Side-chain recognition of a phage tail assembly chaperone by a minibinder

The target is a phage tail assembly chaperone of bacterial origin, or possibly one domain of that protein.

Target sequence: MQIHTVTGTLPRGIEIGGITYTNFTMREPYLEDLIDAAAQAGGTENGIAFWAEQAVLQLTQVKSVDGQVFNGPFVRSMIKAKADFLALRDAQTRLDMLGNGEPQASEATGI

Starting minibinder, 83 residues: SNAGNFTDEELLTLVDVFIFMLREAGEVPDDQRVTPEVKRAIVAAMKRYAARHGPPTVAQYANVARAWAERERRRQRAERGGQ

Backbone model:
């Protein structure tokens, strides 16, 4: 209940062991994922690297058209096609919209 | 990893991530500097939020950073005369 997921399609797909996986499930990120993605990408200066590192931490499952399932681990090098990266970015944006919390009151403006 | 206890260095990393996201969203101009002093102020606000409300979600911490970025933008406009 605490964590949202979305599904989507990878236009080219991730190839693992000769199987192409095109249907993904992605969860919203934990704070630790943001920290780990930034560390792995060497900061946020390379935005593509940062978002790709965050995506592989958020992926929980991919499926082939034949129903085969791969549950990870995922690594950035599996995302080879620009179209696949953009599909994962779209999913990240959808999750960010679902995960928005209520505005912080005066504590956020202290100083 | 530690869900409730982030080091100051980890919190500063989170601030860098949230500023990056806010710049992509157009909420922080690309040419607006976010000084180390401002980043530490955001970390302090995050710590106060966590002390008051418990371990926050990503969205809750992002909102703390967003509120601070908006306050800083208003302050900078006031310094420039706002006209």
């Amino acid at each position: 209940m605490q964590i949202h997921t979305v599904t989507g399609t990878l236009p080219r797909g991730i190839e693992i062991g000769g199987i192409t996986y095109t249907n993904f499930t992605m969860r919203e990120p934990y704070l630790e994922d943001l920290i780990d993605a930034a560390a792995q990408a060497g900061g946020t200066e390379n935005g593509i690297a940062f978002w790709a590192e965050q995506a592989v931490l958020q992926l929980t499952q991919v499926k082939s058209v034949d129903g085969q399932v791969f549950n990870g681990p995922f690594v950035r090098s599996m995302i080879k096609a620009k179209a696949d990266f953009l599909a994962l970015r779209d999913a990240q944006t959808r999750l960010d919209m679902l995960g928005n919390g209520e505005p912080q009151a005066s504590e956020a403006t202290g100083i | 990893s530690n869900a409730g206890n982030f080091t100051d260095e980890e919190l500063l990393t989170l601030v860098d991530v949230f500023i990056f996201m806010l710049r992509e969203a157009g909420e922080v101009p690309d040419d607006q500097r976010v000084t180390p002093e401002v980043k530490r102020a955001i970390v302090a606000a995050m710590k106060r939020y966590a002390a008051r409300h418990g371990p926050p979600t990503v969205a809750q911490y992002a909102n703390v950073a967003r509120a601070w970025a908006e306050r800083e933008r208003r302050r900078q406009r006031a310094e420039r005369g706002g006209q």

The site is largely helical and includes target Leu31, Leu34 and Ile35, together with the aromatic pair Phe50 and Trp51. The binder's first helix lies across these residues, presenting Glu10, Leu14, Val17, Phe18, Phe20, Met21 and Glu24. Binder Phe6, from a loop, and Val58 and Tyr61, from the third helix, gather around target Leu31.

All structures and binding outcomes here are computational estimates, and none has been measured. Each mutant is compared with the parent, the best design so far, which is replaced only when predicted binding improves. Below, residues belong to the binder unless assigned to the target.

1. Phe18Tyr is predicted to destabilize the complex greatly. Phe18, in the first helix, rests against target Leu34, whereas the mutant cannot be placed reliably on the target. Tyrosine adds only a hydroxyl, which suggests that this nonpolar environment lacks either the room or a hydrogen-bonding partner for it.

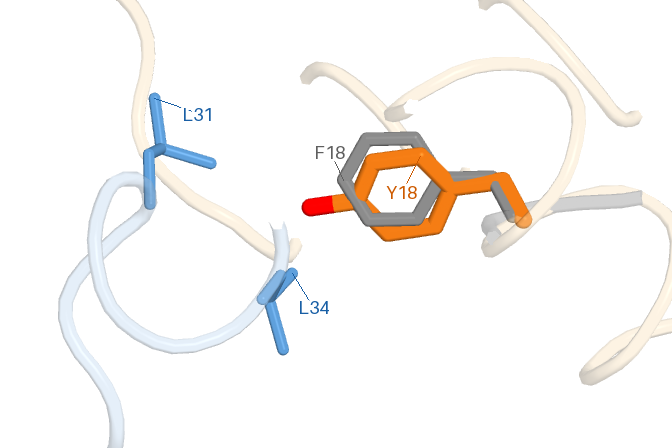
Phe18Tyr beside target Leu31 and Leu34, with the old side chain in gray, the new one in orange and target residues in blue. Throughout, dashed lines are the polar contacts of just the one model drawn; the text goes by what most predictions agree on, which may be fewer bonds.

2. Phe20Trp/Met21Glu/Asn63Ala is strongly disfavored by the calculation. In the parent's first helix, Phe20 covers target Thr44, Gly47, Phe50 and Trp51, and Met21 meets target Leu34, Phe50 and Trp51. Asn63, in the third helix, only grazes target Glu102. The mutant has no dependable bound structure. Burying a glutamate is a plausible cause, although the larger ring may contribute.

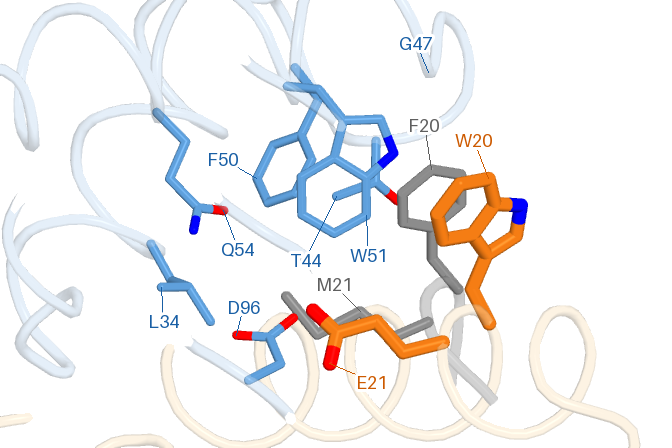
Phe20Trp/Met21Glu among target residues including Leu34, Thr44, Phe50 and Trp51.

3. With Pro56Trp, computed binding goes down sharply. Both side chains make only marginal contact with target Leu31, so the contacts do not explain the loss. Proline restricts backbone rotation and may help shape this loop ahead of the third helix.

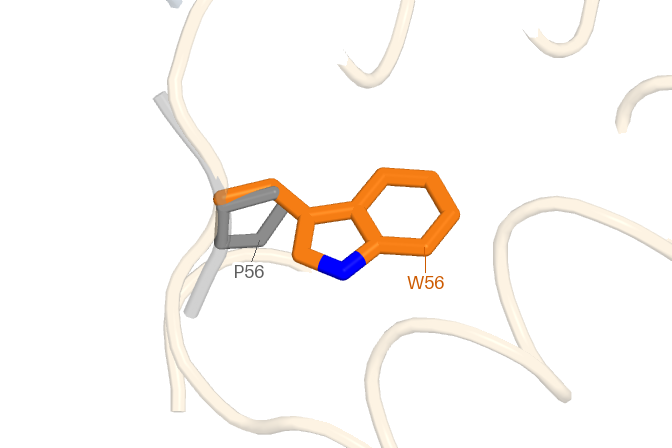
Pro56Trp, with no target residue near enough to be drawn.

4. Asp16Phe/Glu24Arg/Val58Leu is computed to be highly unfavorable. In the parent, Asp16 brushes target Thr44, Glu24 hydrogen-bonds to target Trp51, and Val58 nestles against target Tyr30, Leu31 and Leu34. No convincing complex emerges for the mutant. Arginine's side chain cannot accept a hydrogen bond from the indole, and leucine is larger than valine, but the effects cannot be separated.

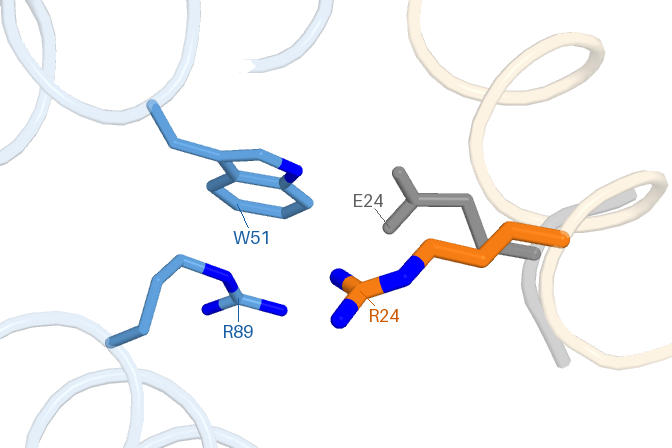
Glu24Arg near target Trp51 and Arg89, with the mutant superimposed on the parent's pose.

5. Val64Leu reduces predicted binding. Val64, in the third helix, has a glancing contact with target Ala108, and leucine keeps no stable contact. So little interface is involved that the cost may instead come from fitting a longer side chain within the binder.

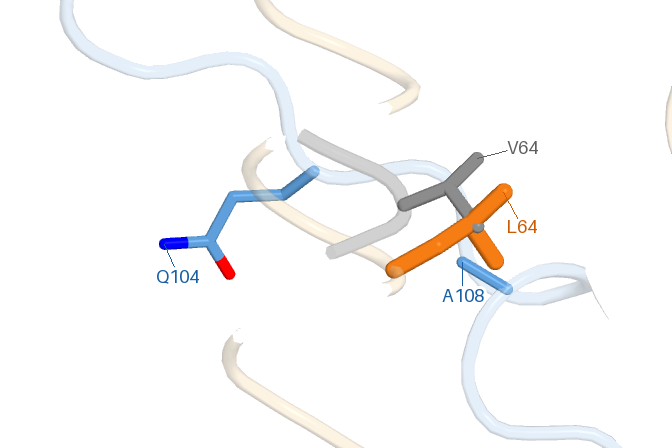
Val64Leu with target Gln104 and Ala108.

6. Ala62Arg is predicted to stabilize the complex. Alanine at this third-helix position has no lasting contact with the target, while the long arginine reaches target Asn100 and forms a hydrogen bond. Val58 also gains contact with target Pro29, so the benefit could reflect the new bond, better seating of the helix, or both. This mutant becomes the parent.

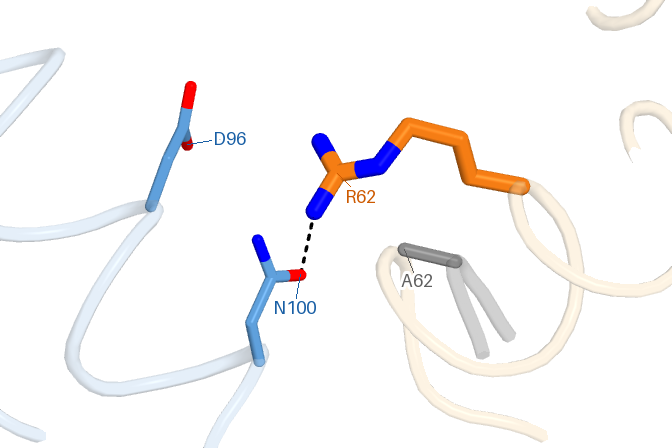
Ala62Arg with target Asp96 and Asn100.

7. Glu10Lys/Tyr61Phe/Arg62Met leaves predicted binding essentially unchanged. Lys10 still lies against target Ile35, now joined by Thr13, and Phe61 still meets target Leu31. The hydrogen bond to target Asn100 disappears, and Met21 loses target Leu34 and Phe50. Neither that bond nor the tyrosine hydroxyl appears indispensable, though gains may be offsetting losses. The parent is retained.

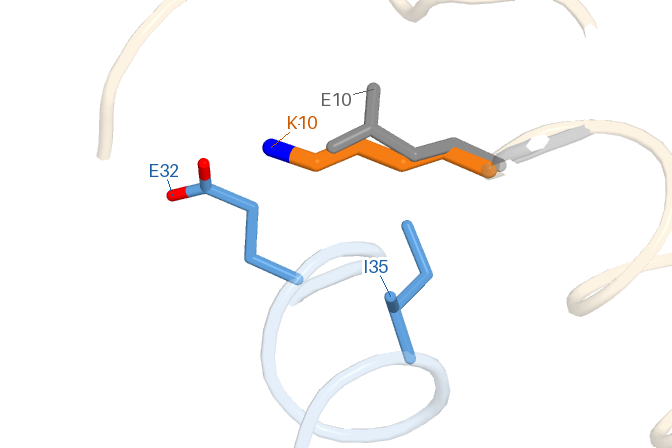
Glu10Lys beside target Glu32 and Ile35.

8. Met21Asp greatly reduces predicted binding. Methionine spans target Leu34, Phe50 and Trp51, whereas aspartate scarcely reaches the tryptophan, and the hydrogen bond from Glu24 to that ring is lost too. A short carboxylate probably sheds water at considerable cost here while covering little of the nonpolar surface.

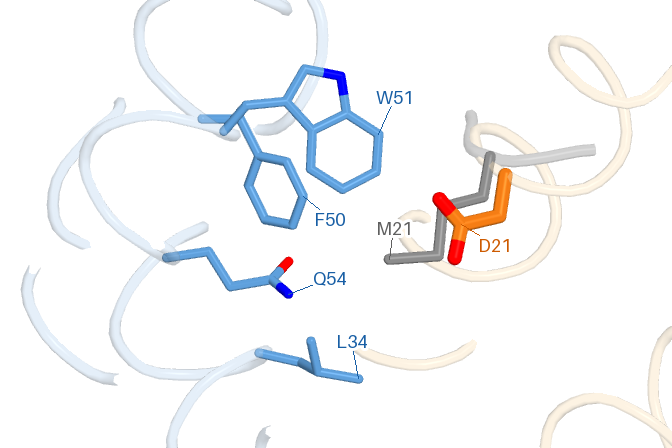
Met21Asp with target Leu34, Phe50, Trp51 and Gln54.

9. Arg52Val is computed to be about neutral. This second-helix arginine forms a salt bridge with target Glu107 in the starting model, but has no persistent target partner in the current parent, and neither does valine. The position seems to contribute little, and the substitution is not kept.

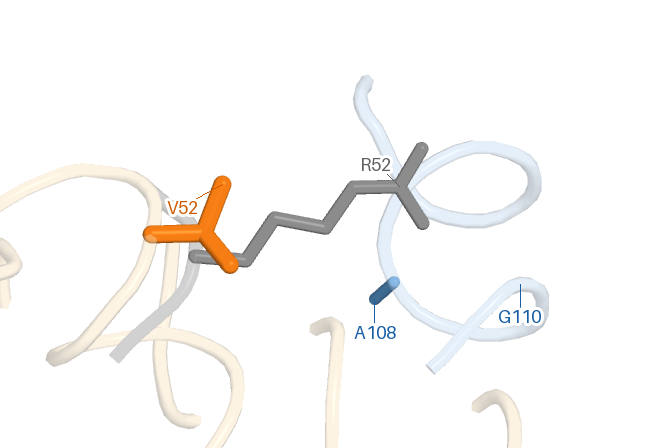
Arg52Val with target Ala108 and Gly110.

10. Glu24Ile/Val58Ile/Ala59Tyr is predicted to destabilize the complex severely. Ile24 gives up both the hydrogen bond and the packing with target Trp51. In the third helix, Ile58 keeps valine's partners, and Tyr59 leans on target Asn100, which alanine only skims. The loss at position 24 is the most visible explanation, but crowding by either larger residue remains possible.

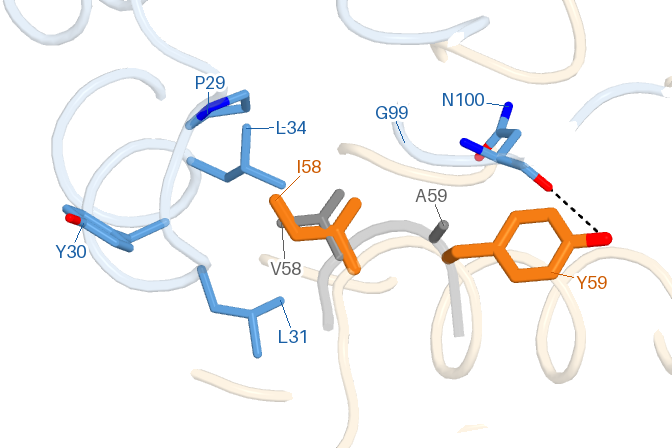
Val58Ile/Ala59Tyr with target Pro29, Tyr30, Leu31, Leu34, Gly99 and Asn100.

11. For Phe18Val/Val58Asp/Asn63Leu, computed binding goes down steeply. The parent's Phe18 and Val58 share target Leu34, with Val58 also meeting target Pro29, Tyr30 and Leu31, while Asn63 just reaches target Gln104. The mutant finds no well-defined binding mode. Removing a ring and introducing a charge could each undermine the same hydrophobic cluster.

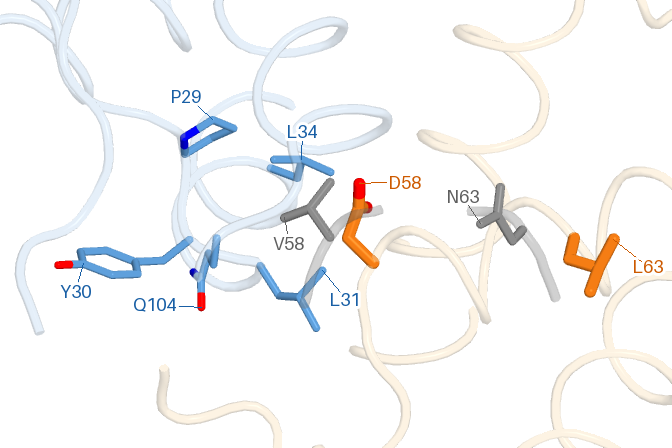
Val58Asp/Asn63Leu with target Pro29, Tyr30, Leu31, Leu34 and Gln104.

12. Ala3Ser/Pro56Val/Asn63Thr is disfavored by the calculation. Loop position 3 has no regular partner before or after, and positions 56 and 63 keep their faint contacts with target Leu31 and Gln104, respectively. Met21 loses target Phe50, but mutant 7 tolerates that loss. The contacts offer no clear cause, although replacing Pro56 again accompanies a decline.

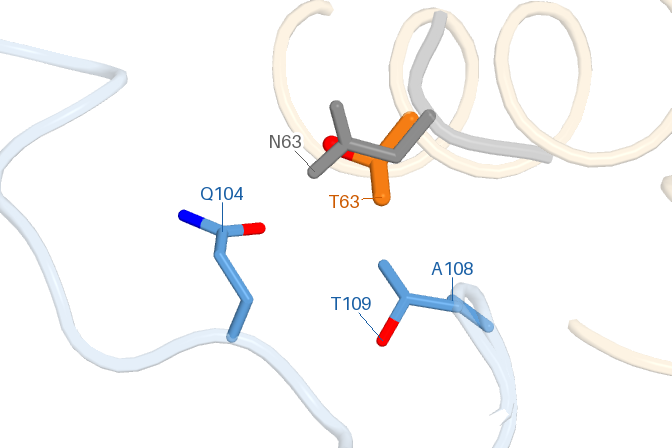
Asn63Thr with target Gln104, Ala108 and Thr109.

13. Leu14Tyr/Glu24Gln/Arg52Ala is computed to be very unfavorable. Leu14 normally fits among target Leu31, Leu34 and Ile35, Glu24 bonds to target Trp51, and Arg52 has no fixed target partner. The mutant's placement is too uncertain to assign contacts. Tyrosine may be too large and polar for leucine's niche, and losing the charge at position 24 may add to the cost.

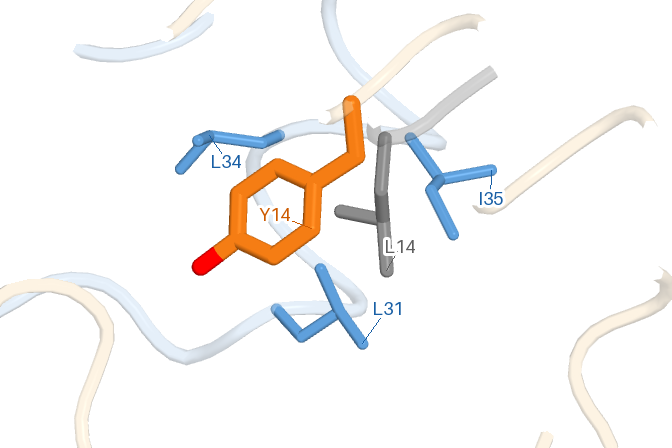
Leu14Tyr with target Leu31, Leu34 and Ile35.

14. With Val58Ala, predicted binding is much reduced. Valine fills the space beside target Pro29, Tyr30, Leu31 and Leu34, where alanine retains only tenuous contacts, and Met21 also loses target Leu34. Phe18 gains target Leu31 and Arg48 hydrogen-bonds to the backbone of target Ile111, but these do not compensate. Valine's two methyl groups appear to supply important packing.

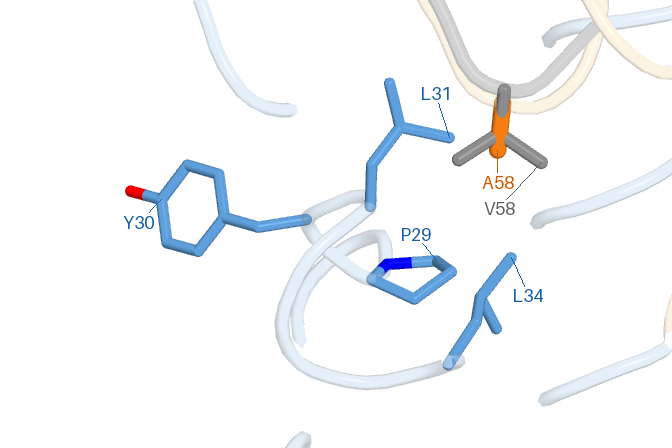
Val58Ala with target Pro29, Tyr30, Leu31 and Leu34.

15. The calculation strongly disfavors Arg52Thr/Arg62His/Asn63Tyr. Position 52 remains unengaged, His62 lacks arginine's bond to target Asn100, and Tyr63 settles against target Ile111 in place of a light touch on target Gln104. Met21 loses target Leu34 and Phe50. Mutant 7 absorbs similar losses at positions 21 and 62, so these alone do not account for the drop.

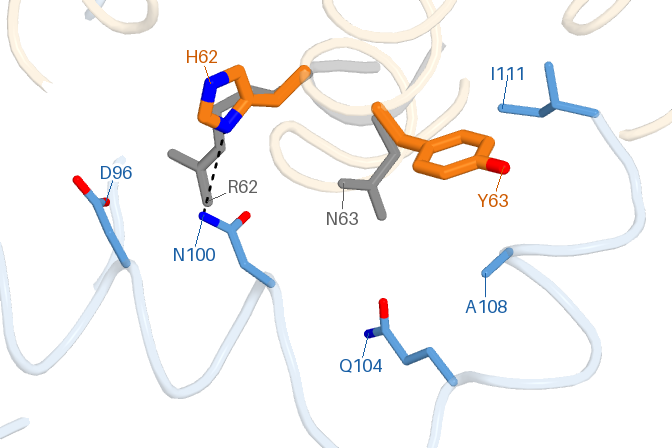
Arg62His/Asn63Tyr with target Asp96, Asn100, Gln104, Ala108 and Ile111.

16. With Glu10Gln/Val34Phe/Met46Phe, computed binding goes up. Gln10 preserves the contact with target Ile35, and Phe18 gains target Leu31. Loop position 34 and second-helix position 46 make no sustained target contact before or after. The phenylalanines might adjust the binder's internal packing, and glutamine might ease repulsion from target Glu32, but no single substitution can be credited. All three pass into the new parent, alongside Arg62.

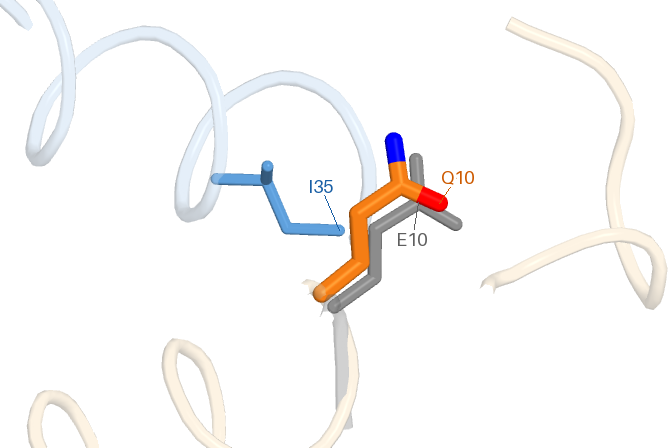
Glu10Gln beside target Ile35.

17. Ala3Glu/Phe20Tyr/Val58Tyr is predicted to destabilize the complex markedly. Ala3 in this parent makes a backbone hydrogen bond to target Glu32, which Glu3 loses. Tyr20 keeps phenylalanine's contacts and adds a hydrogen bond to target Trp51, while Glu24 loses its own. Tyr58 bonds to target Asp96 but leaves target Pro29 and Tyr30. Leu14 also loses target Leu31, and Met21 loses target Leu34. The new polar bonds apparently cannot repay such widespread disturbance.

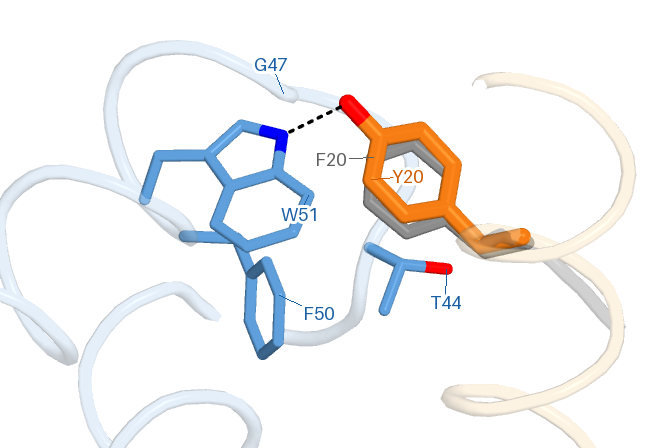
Phe20Tyr with target Thr44, Gly47, Phe50 and Trp51.

18. After Ala59Ile, predicted binding is about the same. Alanine lies at the fringe of target Gly99 and Glu102, and isoleucine makes fuller contact with that glycine. Extra nonpolar surface at this edge seems to offer little, and the parent keeps alanine.

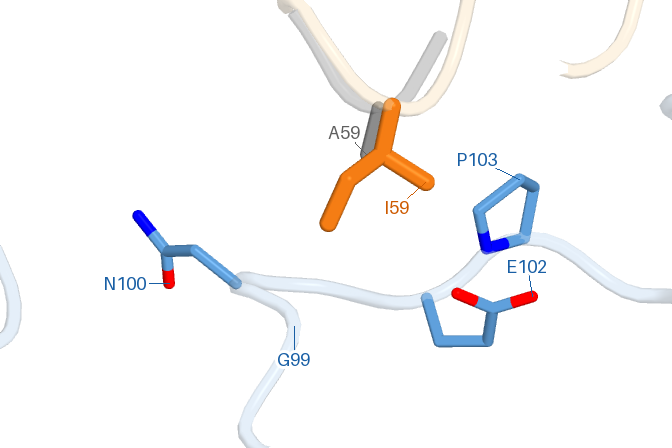
Ala59Ile with target Gly99, Asn100, Glu102 and Pro103.

19. Ala3Asn/Tyr61Asn/Arg66Thr is computed to be unfavorable. The backbone bond from position 3 to target Glu32 is lost, and third-helix position 66 stays out of regular contact. Asn61 still meets target Leu31, against which Pro56 now also packs. A small amide probably covers leucine less well than an aromatic ring, though the other substitutions may share responsibility.

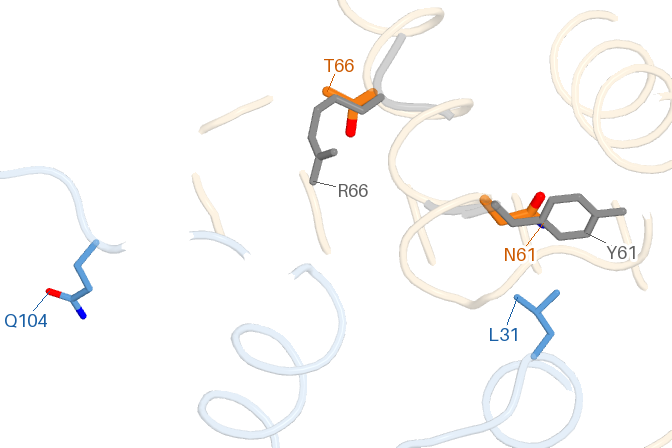
Tyr61Asn/Arg66Thr with target Leu31 and Gln104.

The best design is mutant 16, which carries Glu10Gln/Val34Phe/Met46Phe/Ala62Arg relative to the start. Its predicted binding is greatly improved over that of the starting design, and its interface is modelled with confidence.

Final sequence: SNAGNFTDEQLLTLVDVFIFMLREAGEVPDDQRFTPEVKRAIVAAFKRYAARHGPPTVAQYRNVARAWAERERRRQRAERGGQ

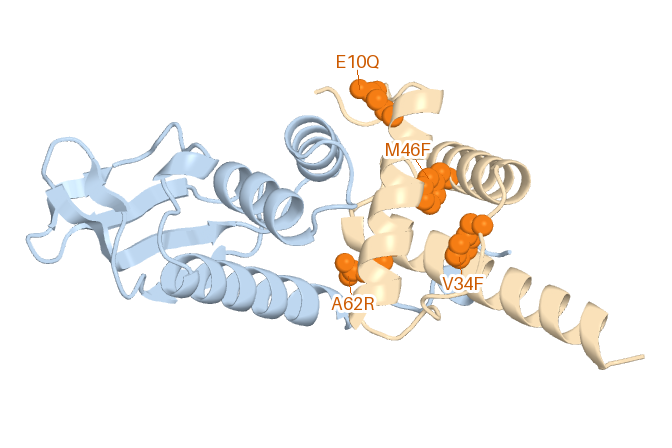
The final complex, with the target in pale blue, the binder in pale orange and side chains that differ from the start as orange spheres.

Against this target, the predictions favor a closely fitted nonpolar face. Binder Phe6, Leu14, Phe18, Val58 and Tyr61 cover the patch formed by target Leu31, Leu34 and Ile35, while binder Val17, Phe20 and Met21 extend the coverage to target Phe50 and Trp51. Single substitutions support phenylalanine over tyrosine at 18, a long hydrophobic chain over a short acid at 21, and valine over alanine at 58. Combined substitutions suggest, less firmly, keeping leucine at 14, phenylalanine at 20 and an aromatic ring at 61. They also point to glutamate at 24, which in the final model both hydrogen-bonds to target Trp51 and forms a salt bridge with target Arg89.

The computed gains come from outside this core: arginine at 62, although its bond to target Asn100 does not persist in the final model, and Gln10, Phe34 and Phe46 as a group. Pro56 and Val64 appear worth keeping despite their scant contacts. The predictions favor designs that avoid charge in the hydrophobic patch, preserve the size of its closely fitted side chains, and do not trade established packing for extra hydrogen bonds.